The binder covers a patch of FabG, the 3-oxoacyl-[acyl-carrier-protein] reductase from Alphaproteobacteria, made up of a short strand, the adjoining loops and two helical stretches. This surface mixes acidic side chains with small and hydrophobic ones.

The target sequence is: MKTALITGAARGIGLATADVLIEAGWQVALVDRDGDALAEAVTTRDNVHGIFCDVSDPDAVDGMITETLRHFGRIDGLVNNAGVADFGPIEETGFDRWKTVMETNLDGVFLCTQAATPALKDSRGAIVNIASISGLRASTLRVAYGTSKAAVIQLTLQQAVELGEYGIRANAVCPGPVKTKLAMAVHSQDIIDAYHDAIPLNRYGSEREIADVIAFLLSDKASFVTGQTIAADGGFEATGVGLPALRK

The binder is a 123-residue nanobody with the starting sequence: QVQLQESGGGLVQPGGSLRLSCAASGFTFSKAFMNWVRQAPGEGREWVSSITGFGRYTYYADSVKGRFTIARDNVKNTLYLLMDSLKSDDTAVYYCARLLFGAPIYGGTYTSWGQGTQVTVSS

Modelled complex:
Amino acid sequence: MKTALITGAARGIGLATADVLIEAGWQVALVDRDGDALAEAVTTRDNVHGIFCDVSDPDAVDGMITETLRHFGRIDGLVNNAGVADFGPIEETGFDRWKTVMETNLDGVFLCTQAATPALKDSRGAIVNIASISGLRASTLRVAYGTSKAAVIQLTLQQAVELGEYGIRANAVCPGPVKTKLAMAVHSQDIIDAYHDAIPLNRYGSEREIADVIAFLLSDKASFVTGQTIAADGGFEATGVGLPALRK
Amino acid sequence: QVQLQESGGGLVQPGGSLRLSCAASGFTFSKAFMNWVRQAPGEGREWVSSITGFGRYTYYADSVKGRFTIARDNVKNTLYLLMDSLKSDDTAVYYCARLLFGAPIYGGTYTSWGQGTQVTVSS
Repeated sequence: MKTALITGAARGIGLATADVLIEAGWQVALVDRDGDALAEAVTTRDNVHGIFCDVSDPDAVDGMITETLRHFGRIDGLVNNAGVADFGPIEETGFDRWKTVMETNLDGVFLCTQAATPALKDSRGAIVNIASISGLRASTLRVAYGTSKAAVIQLTLQQAVELGEYGIRANAVCPGPVKTKLAMAVHSQDIIDAYHDAIPLNRYGSEREIADVIAFLLSDKASFVTGQTIAADGGFEATGVGLPALRK
Repeated sequence: QVQLQESGGGLVQPGGSLRLSCAASGFTFSKAFMNWVRQAPGEGREWVSSITGFGRYTYYADSVKGRFTIARDNVKNTLYLLMDSLKSDDTAVYYCARLLFGAPIYGGTYTSWGQGTQVTVSS
């Protein structure tokens, strides 16, 4: 029926998005460069097709699109979710690390969208780009990551404006802190407490909560929504400078 | 530069065993989805086996299941194919290949190939 291509789909928000779309009757191309995680995700799911691909490689991306069309015959939704993080102070962010982040987080979005555009024109499909609240406001130690995500937000505007005449919609989702396996493994209790305190909903979001927003933006219920950036972050970005001391 | 060098081929009698090796350099081996592909005389290339980057998942063509074992050593950047119970039908040049994209069980497109190593099974 409808087909979604999801990058970074072996785990996290990407995998949760695949599950939400499968429940809604979609077929899904699960794309990831982590072959072990991808194999595990595919083993337990119907209506999926796993494709090993590094989105920073233009030849692999072209092949990914060809393989998706060979297997499913169409692409109705593109979710650009593949991304990497590299955290550290500005003065310690080496240029090689900067380039690595940009190649995946930004170039990958550009490459995947460009390659999928002929198929999206045929289906009058939709694009959802996964940015971050770090692309809306500066976050501590996120020099390359935040810059890449801000660039994705601007790229989404370009996609919406230029592709709208073909019936293609393009939107960005900016997740806030999400309760992922990785986040829980690396965040200290002090970091968790600070986020709970700063987030108006006083908790991390779930991967499923982000996936539901992505699925809405891909659906016909969002037929007049394009060029938008939606922060799914429990209100975090909306607070500006929250001062808990003002409650005393 | 990407380099893949196969070795370990040779002449063996039916029922015999061989271990093929593929030395890899010029890329991050532990992130690569690696494959063995073979080509018999006058035939097209046939996918034989695949292994994920950390080796947690392995895949085999039906013609070799239970007889061949793919393995990798990410410290030595080496891919292996352990071949037991060899048959005359296994006679081929065996290539080590790095997956560019695709689903392993149904083949895929490969970005790098070695020169191959000849395996001949005859009495």

Residues are numbered sequentially along each chain, not by an antibody convention. Nothing here has been tested at the bench, and all structures and changes in binding are computed. In the starting design, CDR2 lies against target D36, A39 and E40, while F33 of CDR1 and L99 of CDR3 meet target F52.

The first round combines F33I in CDR1 with F54S in CDR2, and is predicted to strengthen binding greatly. I33 rests on target G35 and F52, as the phenylalanine did. S54 keeps the backbone hydrogen bond to target D36 and replaces the ring's packing with a further hydrogen bond. The binder also shifts: its K31 moves away from the like charge of target R33, its T52 leaves target G35, and its G53 loses a backbone hydrogen bond to D36. A hydroxyl plausibly suits a carboxylate better than a phenyl ring does, but neither mutation can be credited alone. The double mutant becomes the current lead.

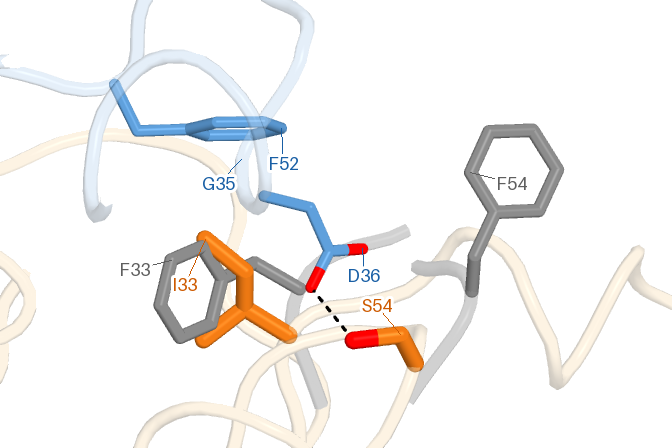
F33I and F54S beside target G35, D36 and F52, with old side chains in gray, new ones in orange and target residues in blue. Each close-up shows one of several predicted models, with close polar atoms joined by dashes; the description keeps to bonds found in a majority of the models.

A103G, in CDR3, is predicted to weaken binding. The alanine has no consistent partner, and the glycine only grazes target G50, while binder T52 regains its contact with target G35. These small differences do not explain the loss, and the alanine stays.

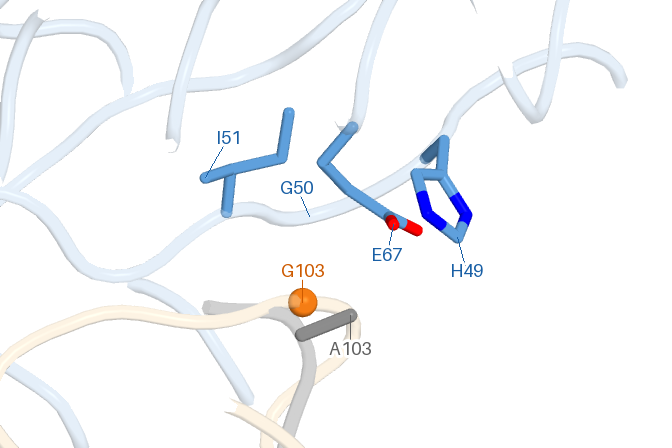
A103G with target H49, G50, I51 and E67.

The next round tests L99Y, which is predicted to destabilize the complex severely. L99 sits against target F52, whereas the tyrosine variant cannot be placed reliably on the target. A large ring may not fit where leucine does, although no dependable structure shows this.

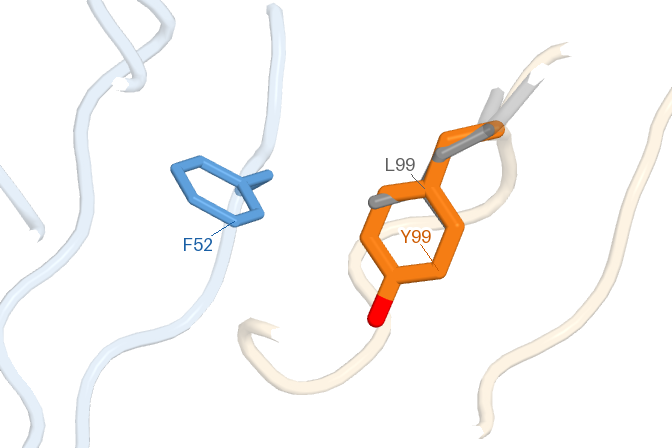
L99Y next to target F52.

With Y57R in CDR2, binding is predicted to weaken sharply. The tyrosine lies across target A39 and E40. Arginine keeps the E40 contact and adds a salt bridge to it, and binder G53 recovers its bond to target D36, but the A39 contact disappears. Covering this helix with a ring appears to be worth more than pairing charges, and Y57 is retained.

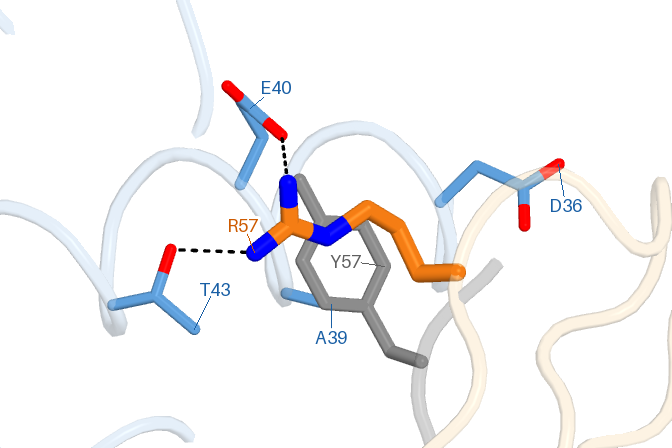
Y57R alongside target D36, A39, E40 and T43.

F101I, in CDR3, is predicted to destabilize the complex substantially. In the current lead, F101 contacts target F52 and A60; isoleucine settles instead against target I51, C53, G63 and M64. The new contacts seem not to compensate for giving up aromatic packing on F52, and the mutation is dropped.

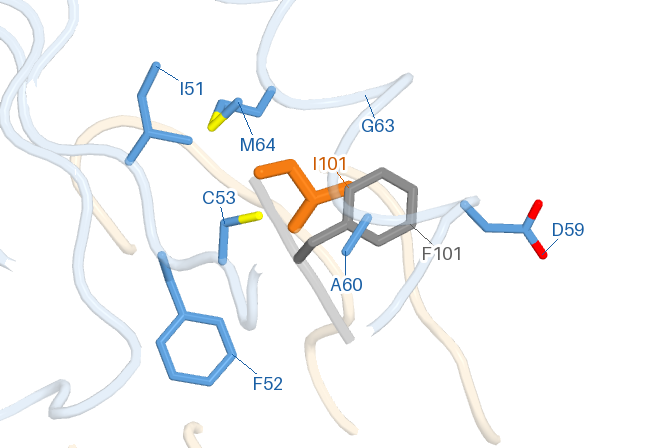
F101I among target I51, F52, C53, A60, G63 and M64.

Introduced together, Y57N and A103N are predicted to weaken binding greatly. No trustworthy arrangement of the complex emerges. Asparagine would cover less of target A39 and E40 than tyrosine does, but the amide added at binder position 103 may share the responsibility. Neither is kept.

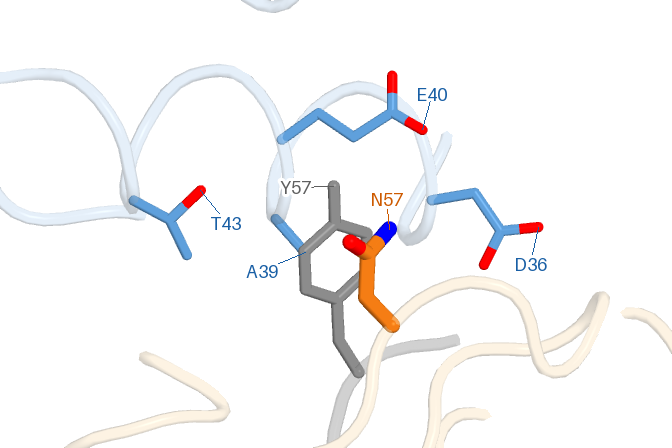
Y57N with target D36, A39, E40 and T43.

Another round pairs S54D with A103F, and the predicted result is a strongly destabilized complex. The binder's placement is uncertain, so any explanation rests on chemistry. Aspartate would put a negative charge beside target D36, where serine makes a hydrogen bond, and phenylalanine would add considerable bulk to CDR3. The current lead is unchanged.

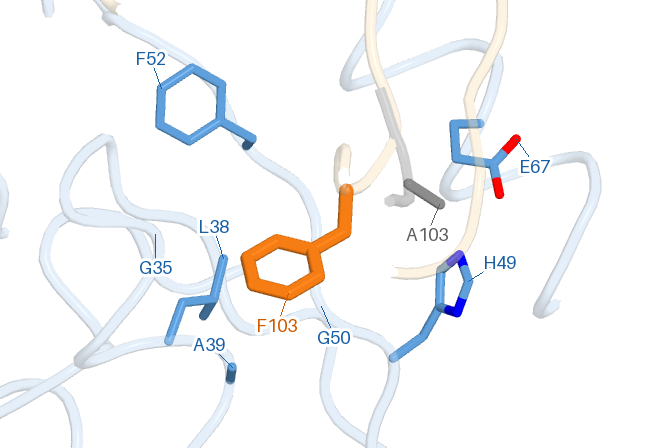
A103F near target L38, A39, H49, G50 and F52.

G53L in CDR2 and P104F in CDR3 are jointly predicted to weaken binding. The original residues only brush target D36 and G50, respectively. L53 reaches target G35 and makes a backbone hydrogen bond to D36, while F104 lies on target L38, A39 and G50 and bonds to G50 backbone to backbone. These added contacts do not account for the outcome, and they show that a fuller interface need not be a better one. Both mutations are set aside.

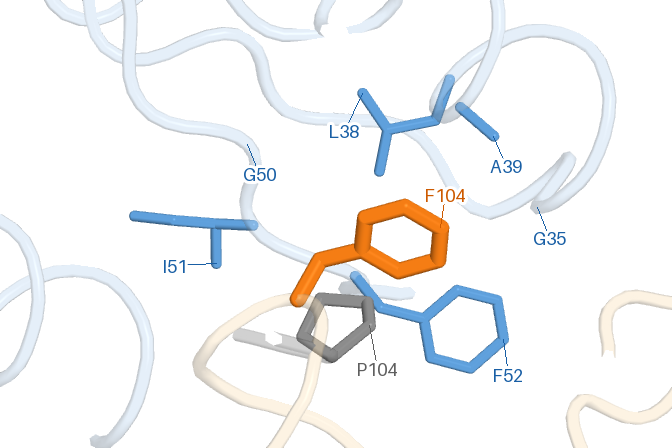
P104F amid target G35, L38, A39, G50, I51 and F52.

L100K, in CDR3, is predicted to stabilize the complex. Leucine and lysine alike make only glancing contact with target F52, so direct contacts offer no explanation. Lysine may be more comfortable at a partly exposed position near an acidic surface, though no salt bridge appears. K100 joins I33 and S54 in the current lead.

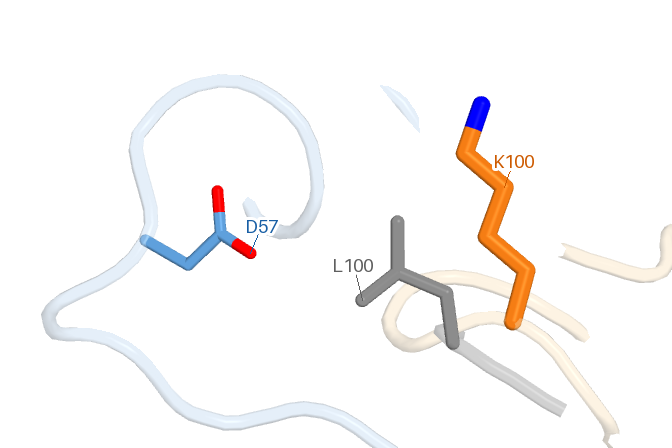
L100K with target D57.

At the same position, K100W is predicted to weaken binding by a wide margin. Where lysine hardly engages the target, tryptophan presses against target D59 and G63. A bulky ring beside a carboxylate, with the positive charge gone, may be a poor exchange. The lysine remains.

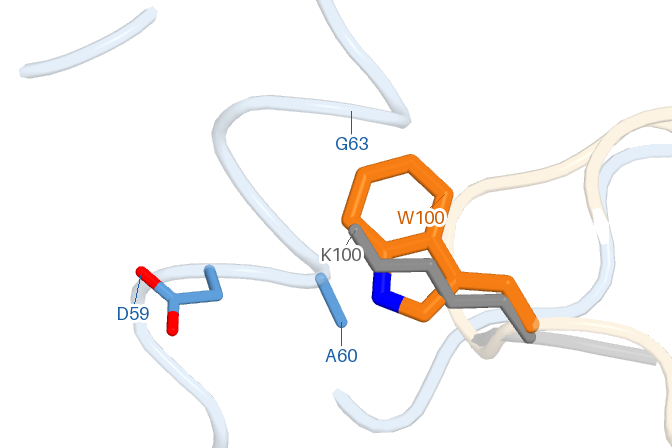
K100W beside target D59, A60 and G63.

The combination of Y57K and L99F is predicted to destabilize the complex greatly. It alters both the ring covering target A39 and E40 and the leucine on target F52, and leaves no well-defined binding mode. The result resembles the earlier ones at these two positions, but it cannot be apportioned between the mutations, and neither is carried forward.

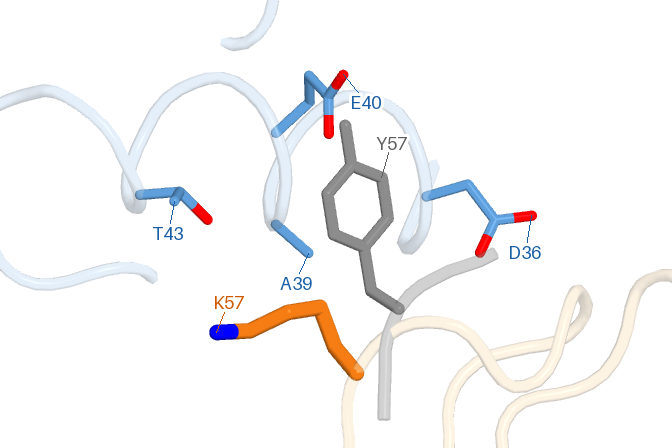
Y57K near target D36, A39, E40 and T43.

A103G, now made in the lead carrying K100, is predicted to strengthen binding. In this background, residue 103 forms a backbone-to-backbone hydrogen bond with target F52 as either alanine or glycine, and the mutation costs binder I105 a similar bond to target G50. The contacts leave the gain unexplained, though glycine might let the loop follow the strand with less strain once it is bonded there. The same mutation was unfavorable alongside L100, so its effect depends on the rest of the loop. G103 enters the current lead.

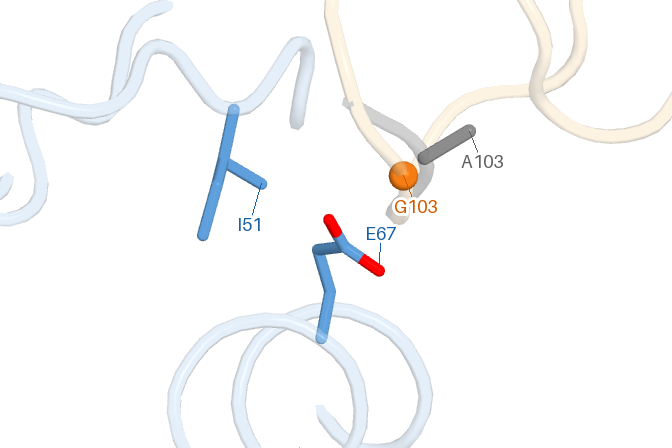
A103G with target I51 and E67.

On its own, L99F is predicted to weaken binding markedly. Phenylalanine still touches target F52, but binder I33 loses its contact with target G35. Taken with L99Y, this suggests that a ring here crowds the neighboring packing even without a hydroxyl. Leucine is retained.

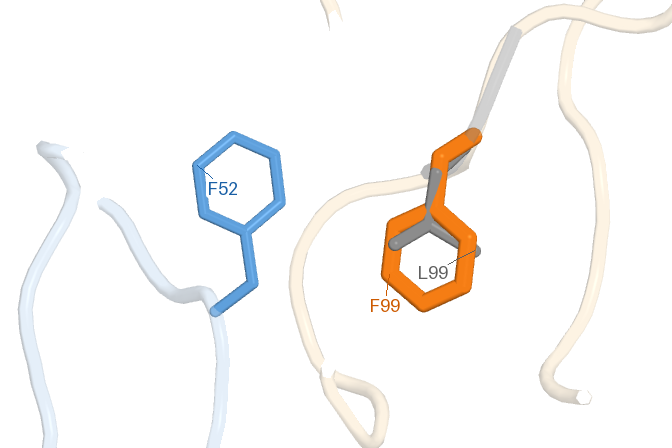
L99F next to target F52.

Applied to the current lead, F101I is predicted to destabilize the complex. F101 by now lies against target R33, F52, C53 and D54, whereas isoleucine touches target F52, D57 and A60. Binder I105 regains its backbone bond to target G50, but binder I33 and L99 lose their contacts with target G35 and F52, respectively. The ring is preferred in both backgrounds, perhaps because it helps seat the binder around F52, and it stays.

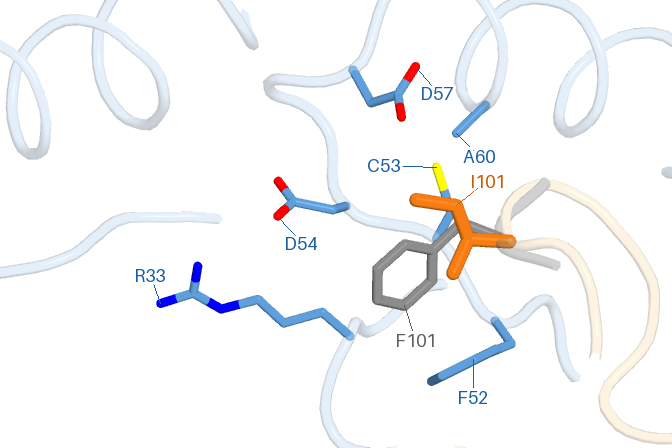
F101I among target R33, F52, C53, D54, D57 and A60.

The best design overall carries F33I, F54S, L100K and A103G, and is predicted to bind far more strongly than the starting nanobody. Its sequence is: QVQLQESGGGLVQPGGSLRLSCAASGFTFSKAIMNWVRQAPGEGREWVSSITGSGRYTYYADSVKGRFTIARDNVKNTLYLLMDSLKSDDTAVYYCARLKFGGPIYGGTYTSWGQGTQVTVSS

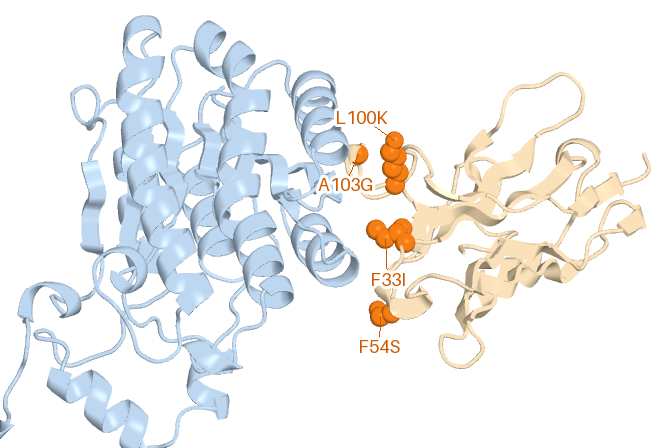
The whole final complex, with the target in pale blue, the binder in pale orange and the side chains that differ from the start as orange spheres.

The predictions favor a binder that surrounds target F52 with closely fitted hydrophobic side chains: isoleucine at 33, leucine rather than a ring at 99, and phenylalanine rather than isoleucine at 101. Binder G102 and G103 bond to the backbone of F52, with glycine preferred at 103 only when K100 is present, and binder I105 covers target L38, A39 and G50. On the acidic helix, the favored design offers the small hydroxyl residues T52 and S54 to target D36, a salt bridge from R56 to target E40, and Y57, which covers target A39 and hydrogen-bonds to E40. At the peripheral binder position 100, lysine does better than leucine or tryptophan. The predictions argue against trading Y57 for a positive charge and, less certainly because those mutations came in pairs, against an acid at binder position 54 or added bulk at 53, 103 and 104.